A helix-borne glutamate, one of several acidic residues clustered beside a hydrophobic patch, marks the site on Rhodobacterales arsenate reductase that this antibody Fv faces. All structures here are computed, and every outcome reflects a predicted interface rather than a measured affinity.

Target: MLIYGLKNCDTCRKAMRSLPDAKLIDVRADGVPVDVMGQAFNTFGDALVNKRSTTWRALTESQRAEDTLELLSEHPALMKRPLIACNDKVFLGWNNEIEADIKALS

Starting design: VH: EVQLVESGGDLVKPGGSLKLSCAASRFTLNKRGMSWVRQTPDKRLEWVATIYSRINLIYYPDSVKGRFTISRDNAKNTLYLQMSSLRSEDTAMYYCARSRYSAMAYWGQGTSVTVSS VL: DVVMTQTPLSLPVSLGDQASISCRSSQSLYKGDGTLYLHWYLQKPGQSPKVLMYKVSNRASGVSDRFSGSGSGTDFTLKISRVEAEDLGVYFCSQSYNPPYTFGAGTKLELK

Predicted structure:
């Protein structure tokens, strides 16, 4: 089970505490594997992008028009977090429903 | 402005091979979603291939999977479509396109491929 | 595969008419946050296709406000408030929801 996020992300830390067998992958340092990113985009689309981030606000209109997969590859901190890969499924964010769903798979 | 110029279209026999080129100007291919789309003689549009260049994620429809390969040469700023095992149903005008907002925002003029005995 | 069905296939008009073109998808085009991955293209005679509308209702740069797009889930409509000669051609809807990306068969807007 892999949690894609940032070390300084509070929701990532909450997910890690609830999932002791999970490994955190820092997306700035290590990125997201192409197959995981493709699956995440097919599931969530543009919802993967954190449009409230300072990184998003710093982009030009031309940059914001690029494909989400290209944008997230260039700017990993734009990805909403955590992105959790468990078995053949992906989950975005952390709440009680996501926690229950993931634990039902284990 | 953004320009895309396709070339390499030709008349080929069934079972033959052909490599199409798409020269891009005023933007760099290596950071862009790029596609090939063909228009068949009945004027129907059919998507053929997409590459998301930074992540190198590639998609094909079943109709061409295993026969066609999308690729790019970043030094030449050129997109390619290598076609093999060509069939008569591959006869079409082939366009390259650059995506924006998940739509195919910029199209080239096309290059014509005819597969006939 | 998502099948895109356009109606009508031919739409004869007089200049100044309103025009309405329908596109239906075989499954919902909602993804994630409610974004609809439905686009419209216009191909004028002798030209390549050009993007007209993206994500249902967003006009591409340079597109007249006479064009409007609407829809939800599986049912989408492109409207032209007053047809001008420059609007004539074939209109295609398409989805970029999931590969394989697919197009409708086209609607030819032509003079009566």
């Amino acid at each position: 089970m892999l949690i894609y996020g940032l070390k300084n992300c509070d929701t990532c830390r909450k997910a890690m505490r609830s999932l002791p067998d999970a490994k955190l992958i820092d997306v700035r340092a290590d990125g997201v594997p192409v197959d995981v990113m493709g699956q995440a985009f097919n599931t969530f689309g543009d919802a993967l992008v954190n449009k409230r981030s300072t990184t998003w606000r710093a982009l030009t209109e031309s940059q914001r028009a690029e494909d989400t997969l290209e944008l997230l590859s260039e700017h990993p901190a734009l990805m909403k977090r955590p992105l959790i890969a468990c078995n053949d499924k992906v989950f975005l964010g952390w709440n009680n429903e996501i926690e229950a769903d993931i634990k039902a798979l284990s | 402005e953004v320009q895309l110029v396709e070339s390499g279209g030709d008349l080929v026999k069934p079972g033959g091979s052909l490599k199409l080129s798409c020269a891009a100007s005023r933007f760099t291919l290596n950071k862009r979603g790029m596609s090939w789309v063909r228009q068949t003689p009945d004027k129907r549009l059919e998507w053929v291939a997409t590459i998301y260049s930074r992540i190198n994620l590639i998609y094909y429809p079943d109709s061409v999977k295993g026969r066609f390969t999308i690729s790019r040469d970043n030094a030449k700023n050129t997109l390619y479509l290598q076609m093999s095992s060509l069939r008569s149903e591959d006869t079409a005008m082939y366009y390259c396109a650059r995506s924006r907002y998940s739509a195919m925002a910029y199209w080239g003029q096309g290059t014509s491929v005819t597969v006939s005995s | 595969d998502v099948v895109m069905t356009q109606t009508p296939l031919s739409l004869p008009v007089s200049l100044g008419d309103q025009a309405s073109i329908s596109c239906r998808s075989s499954q919902s085009l909602y993804k994630g946050d409610g974004t609809l991955y439905l686009h419209w293209y216009l191909q004028k005679p002798g030209q390549s296709p050009k993007v007209l509308m993206y994500k249902v209702s967003n006009r591409a740069s340079g597109v007249s406000d006479r064009f409007s797009g609407s829809g939800s889930g599986t049912d989408f409509t492109l409207k032209i408030s007053r047809v001008e000669a420059e609007d004539l051609g074939v209109y295609f809807c398409s989805q970029s929801y999931n590969p394989p990306y697919t197009f409708g068969a086209g609607t030819k807007l032509e003079l009566k």

Numbering is sequential along each chain. Antibody residues carry HC (heavy chain) or LC (light chain), and unprefixed residues belong to the target. Each step is compared with the working design, the best one so far.

## Step 1: LC G32V + LC Y37K

LC Gly32 grazes Thr43, Phe44 and Ala47, while LC Tyr37 hydrogen-bonds to the side chain and backbone of Asp46. Predicted binding after these mutations is reduced. The valine adds no packing, and the lysine forms a salt bridge with Asp46 but misses its backbone. Charge pairing may not replace the tyrosine's fit.

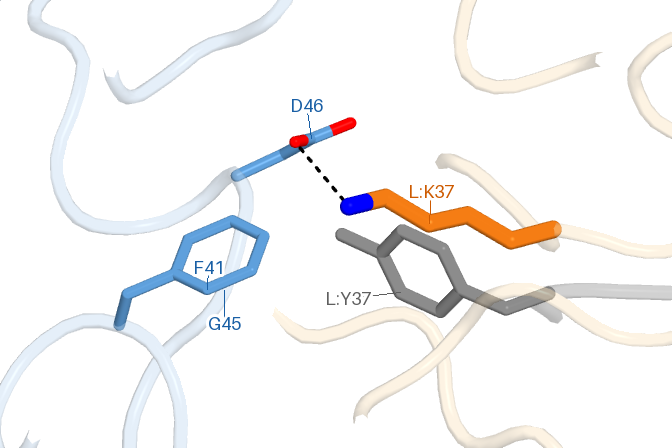
LC Y37K beside Phe41, Gly45 and Asp46, with the old side chain gray, the new one orange and target residues blue. Only one of the repeated predictions is pictured each time, with dashes for its possible hydrogen bonds; the text counts only contacts that most of the models share.

## Step 2: HC R54G + LC Y30V

HC Arg54 lies against Glu70, Ser73 and Glu74; LC Tyr30 has no steady contact. The result is likely better binding, and both mutations enter the working design. HC Gly54 keeps the backbone hydrogen bond to Glu70, while HC Arg100 gains a salt bridge with Glu66. Shedding a bulky side chain may help CDR-H2 settle, though neither mutation is tested alone.

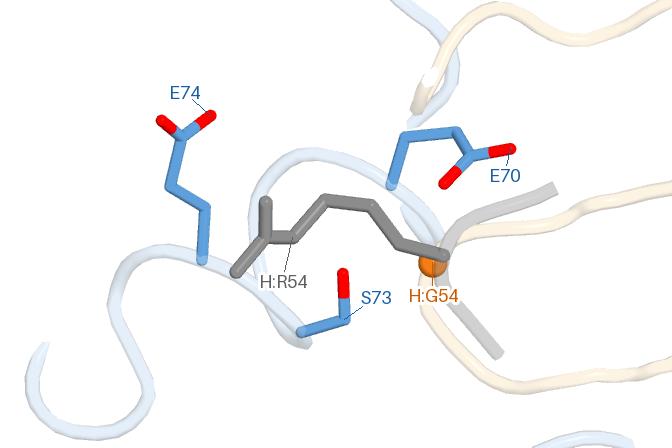
HC R54G beside Glu70, Ser73 and Glu74.

## Step 3: HC Y59W + LC Y37F

HC Tyr59 brushes Gly38 and Asn42, and LC Tyr37 packs and hydrogen-bonds with Asp46. Introducing this pair brings a predicted decline in binding. The tryptophan packs against Gly38, Asn42 and Leu69, but the phenylalanine has no hydroxyl to offer Asp46. Those lost hydrogen bonds may outweigh the added packing.

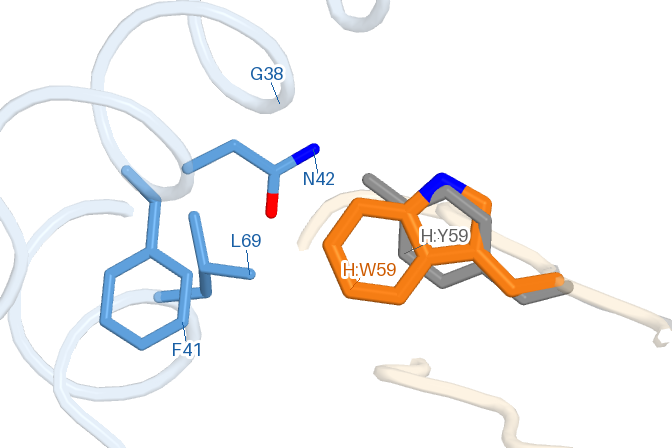
HC Y59W beside Gly38, Phe41, Asn42 and Leu69.

## Step 4: HC I51L + LC G32F

HC Ile51 only skims Glu70, as LC Gly32 does Thr43, Phe44 and Ala47. This variant is predicted to bind about as well, and the working design stands. The leucine stays peripheral. The phenylalanine rests on Phe44 and Ala47, but LC Lys31 leaves Gly45, possibly offsetting the gain.

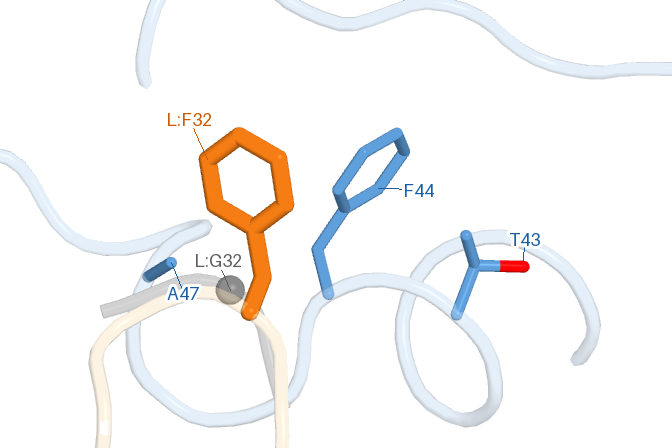
LC G32F beside Thr43, Phe44 and Ala47.

## Step 5: HC N56H + HC Y59G

HC Asn56 lightly touches Val34, and HC Tyr59 sits at the edge of Gly38 and Asn42. These mutations produce weaker modelled binding. The histidine remains marginal, the glycine has no steady contact, and HC Ile55 loses Met37. The aromatic ring may support CDR-H2 more than its light contacts suggest.

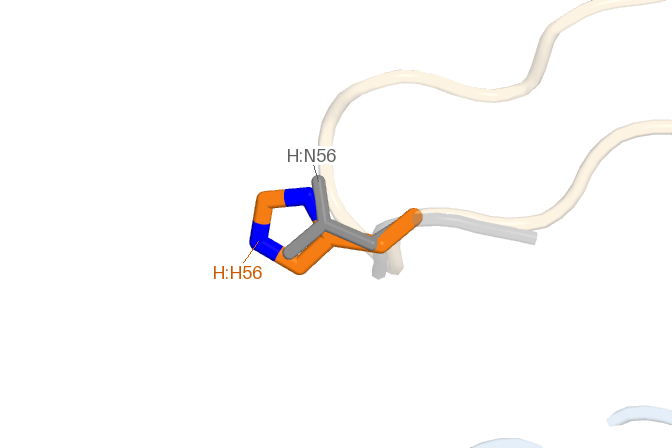
HC N56H, with no target residue close enough to draw.

## Step 6: HC S53K + LC P99I

HC Ser53 makes a backbone hydrogen bond to Glu70, and LC Pro99 grazes Asn42. Predicted binding is sharply reduced. The lysine keeps that bond but forms no salt bridge, and the isoleucine makes no steady contact. HC Tyr52 loses Glu70, and HC Arg100 loses Ala65 and Glu66. Either mutation could be unsettling the neighboring loops.

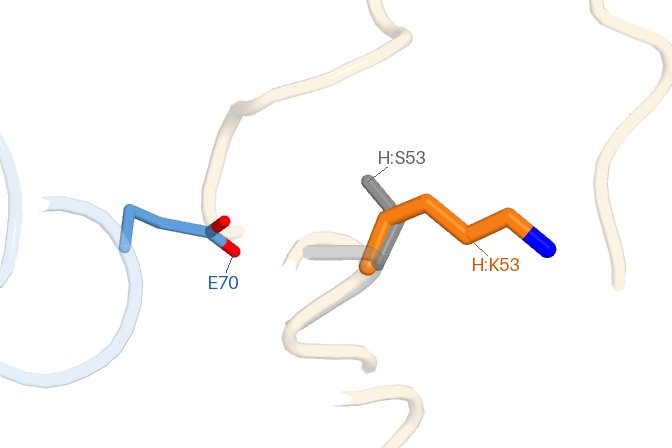
HC S53K beside Glu70.

## Step 7: HC Y101N + LC P99L

HC Tyr101 packs against Ala65 and shares a backbone hydrogen bond with it; LC Pro99 is in slight contact with Asn42. Better binding is predicted, and both mutations are carried forward. The pose shifts, leaving the asparagine just touching Ala65. LC Leu99 packs against Phe41 and bonds to Asn42 through its backbone, which, unlike proline's, can donate a hydrogen bond. HC Ser53 gains side-chain bonds to Glu70 and Glu74. The benefit may come from this reseating as a whole.

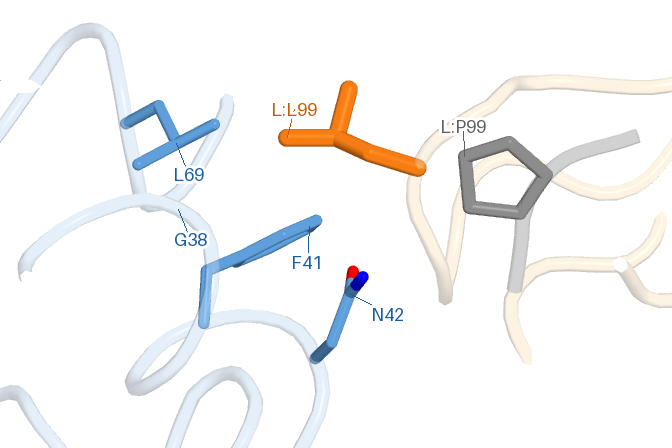
LC P99L beside Gly38, Phe41, Asn42 and Leu69.

## Step 8: HC G33N + HC L57F

HC Gly33 skims Glu70, and HC Leu57 rests on Met37 and Ser73. With this pair comes a large decline in predicted binding. In a shifted pose, the asparagine bonds to Asp67 and Glu70, and HC Arg32 forms salt bridges with Glu70 and Glu74. However, the phenylalanine has no steady contact, and HC Tyr52 and HC Ser53 lose their hold on Glu70. Added bulk probably displaces CDR-H2.

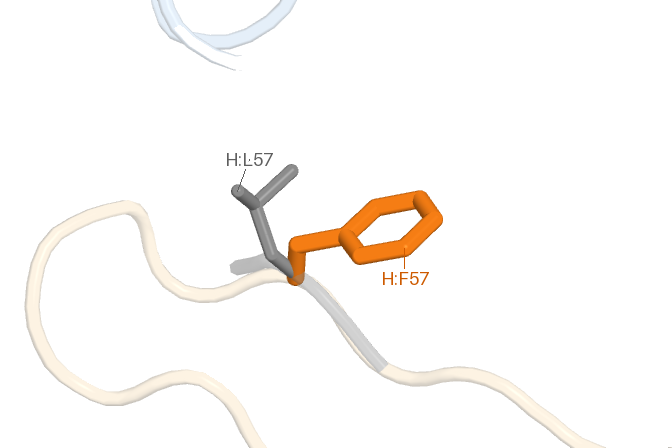
HC L57F, with the old binder laid onto the new pose and no target residue close enough to draw.

## Step 9: HC G54R + LC L99I

The backbone of HC Gly54 bonds to Ser73 and Glu74, while LC Leu99 engages Phe41 and Asn42. This variant is predicted to bind far worse. The pose moves, and the arginine lies against Glu70 and Glu74 without a salt bridge. The isoleucine loses Phe41, and HC Ser53 loses its side-chain bonds to the glutamates. Arginine's bulk and isoleucine's branching near the backbone may each undo the earlier fit.

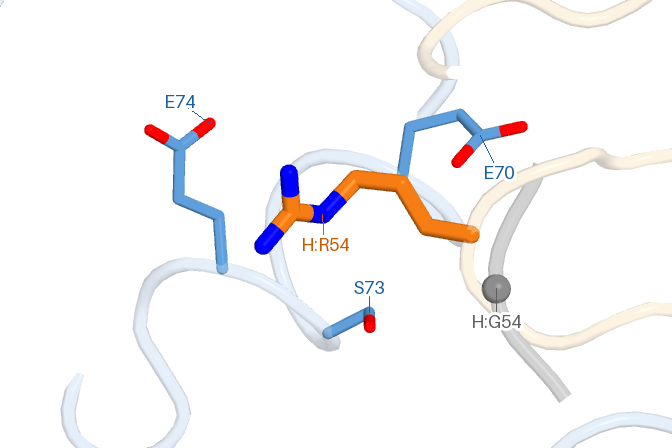
HC G54R beside Glu70, Ser73 and Glu74, with the old binder laid onto the new pose.

## Step 10: HC I55N + LC Y97T

HC Ile55 packs against Ser73 and Pro76, with a backbone bond to Ser73; LC Tyr97 lies on Gly45. The mutations produce tighter predicted binding and join the working design. Both new residues make only glancing contact, but HC Asn56 now hydrogen-bonds to Ser73 and HC Leu57 reaches Leu69. Smaller side chains may let their neighbors sit closer.

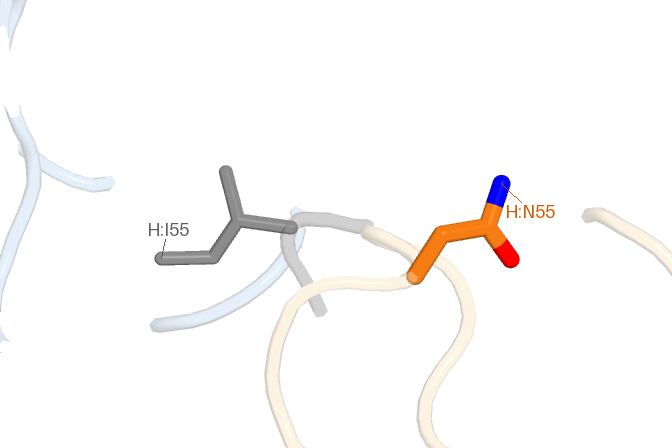
HC I55N, with the old binder laid onto the new pose and no target residue close enough to draw.

## Step 11: HC K31Y + LC K31E

HC Lys31 brushes Glu70 and Glu74. LC Lys31 bonds to the Asn42 backbone and lies across Phe44 and Gly45. Computed binding is greatly reduced. The complex cannot be placed reliably, so the new contacts are unknown. One plausible cause is that removing both positive charges and adding a negative one suits this acidic site poorly.

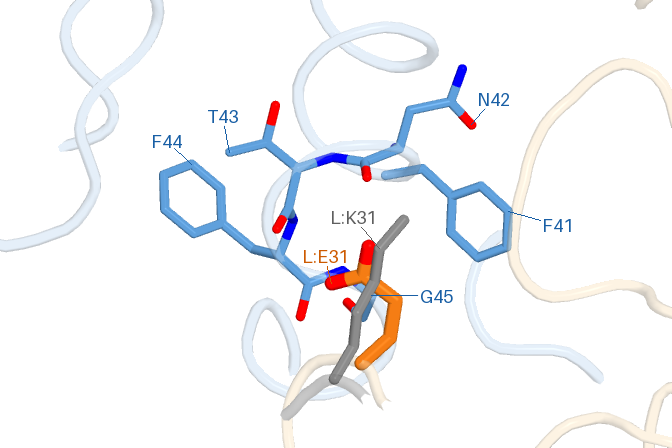
LC K31E beside target residues Phe41 to Gly45, with the variant laid onto the earlier design's pose.

## Step 12: LC G32D + LC L99F

LC Gly32 grazes Phe44, Asp46 and Ala47, and LC Leu99 contacts Phe41 and Asn42. Worse binding is the predicted result. The phenylalanine keeps those contacts and adds Leu69, while the aspartate stays marginal. HC Asn56 and HC Leu57 lose Ser73, and LC Asp33 loses its backbone bond to Asp46. Extra charge near Asp46 or the larger ring could be responsible.

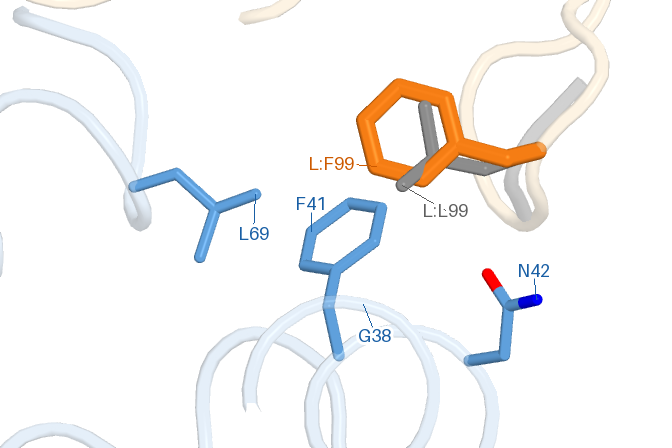
LC L99F beside Gly38, Phe41, Asn42 and Leu69.

## Step 13: HC S53W + HC L57V

HC Ser53 hydrogen-bonds to Glu70 and Glu74, while HC Leu57 spans Val34, Met37, Leu69 and Ser73. Introducing these mutations gives a steep decline in modelled binding. The tryptophan merely brushes Ser73 and Glu74, and the shorter valine retains only Ser73. Losing a polar anchor and hydrophobic packing together probably explains the drop.

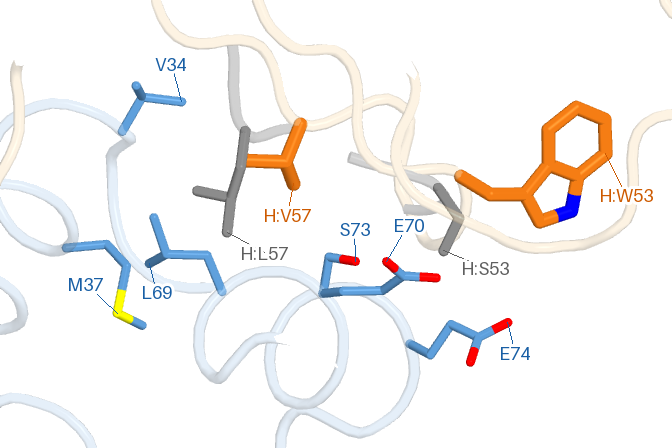
HC S53W + HC L57V beside Val34, Met37, Leu69, Glu70, Ser73 and Glu74.

## Step 14: HC Y52R + LC D33K

HC Tyr52 packs against Asp67, Leu69 and Glu70. LC Asp33 forms a salt bridge with Lys51 and a backbone bond to Asp46, despite sharing its charge. The variant is expected to bind far worse. The arginine pairs with Asp67 and still touches Leu69 and Glu70, but the lysine makes no steady contact, and HC Leu57 loses Met37 and Leu69. Local partners appear to matter more than net positive charge.

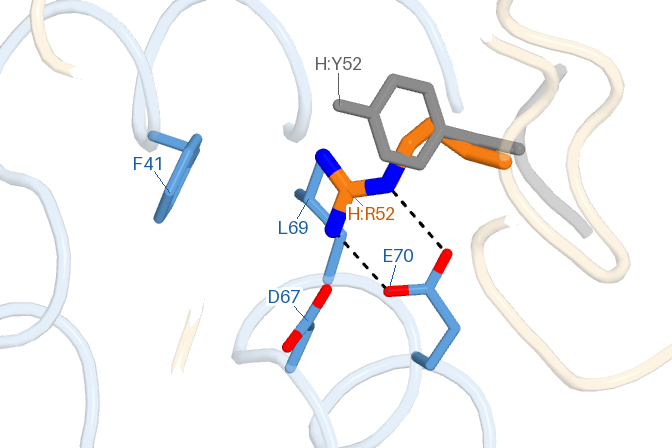
HC Y52R beside Phe41, Asp67, Leu69 and Glu70, with the old binder laid onto the new pose.

## Step 15: HC S102H + LC G32K

HC Ser102 bonds to Asp67 through its backbone, and LC Gly32 skims Phe44, Asp46 and Ala47. These mutations leave predicted binding essentially unaltered and are not kept. The histidine preserves the backbone bond and adds hydrogen bonds to Thr68, while the lysine finds no steady partner. Bonds lost from HC Asn56 to Ser73 and from LC Asp33 to Asp46 may cancel the gain.

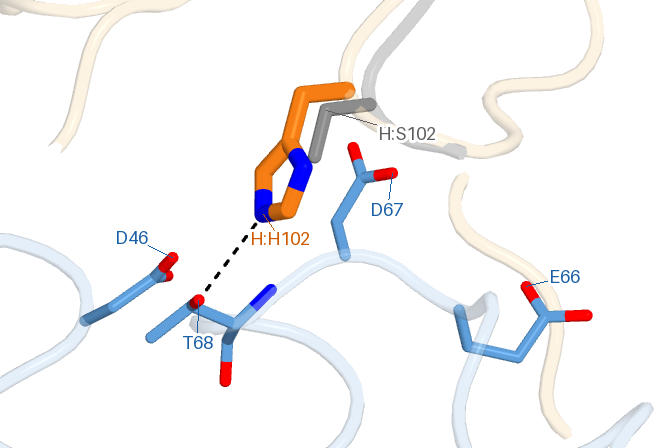
HC S102H beside Asp46, Glu66, Asp67 and Thr68.

## Step 16: HC N30K + HC Y59F

HC Asn30 grazes Glu74. HC Tyr59 now packs against Val34, Gly38 and Leu69 and bonds to the backbones of Val34 and Gly38. Predicted binding is about the same, so the working design stays. The lysine makes no steady contact, and the phenylalanine keeps the packing without the hydrogen bonds, suggesting that the ring matters more than its hydroxyl.

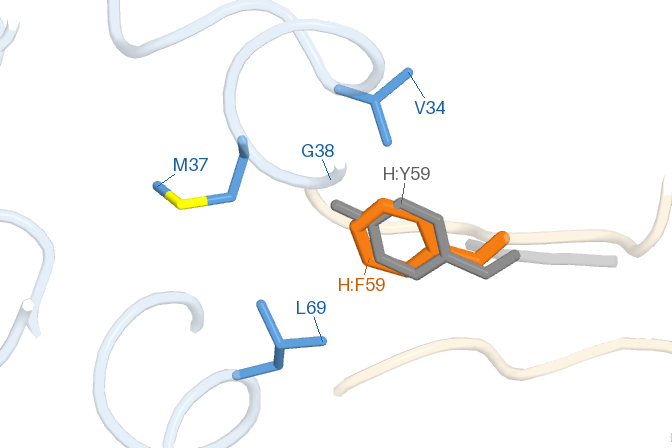
HC Y59F beside Val34, Met37, Gly38 and Leu69.

## The final design and the target's preferences

The best design comes from step 10 and carries HC R54G + I55N + Y101N and LC Y30V + Y97T + P99L. Its interface is modelled with confidence, and it is predicted to bind far better than the starting design.

Final design: VH: EVQLVESGGDLVKPGGSLKLSCAASRFTLNKRGMSWVRQTPDKRLEWVATIYSGNNLIYYPDSVKGRFTISRDNAKNTLYLQMSSLRSEDTAMYYCARSRNSAMAYWGQGTSVTVSS VL: DVVMTQTPLSLPVSLGDQASISCRSSQSLVKGDGTLYLHWYLQKPGQSPKVLMYKVSNRASGVSDRFSGSGSGTDFTLKISRVEAEDLGVYFCSQSTNLPYTFGAGTKLELK

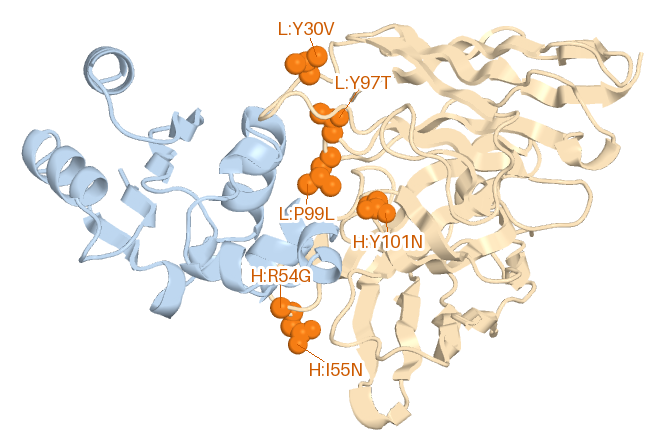
The final complex, with the target pale blue, the binder pale orange and side chains that differ from the start as orange spheres.

Because mutations come in pairs, preferences at single positions are inferences. The predictions favor a compact CDR-H2 against Glu70, Ser73 and Glu74, with a small hydrogen-bonding side chain at HC Ser53, none at HC Gly54, and an amide at HC Asn56. The patch around Val34, Met37, Gly38 and Leu69 suits HC Leu57 and an aromatic ring at HC 59. HC Tyr52 covers Asp67, Leu69 and Glu70, while HC Ser99 and HC Ser102 hydrogen-bond to Asp67.

On the light chain, the predictions favor LC Leu99 against Phe41, LC Lys31 along Asn42, Phe44 and Gly45, the LC Tyr37 hydroxyl at Asp46, and LC Asp33 opposite Lys51. They disfavor bulk at HC 33, 53 and 54, isoleucine at LC 99, and charge reversal at LC 31 or 33. Acidic as the site is, they favor close fit and hydrogen bonding over simply adding lysine or arginine.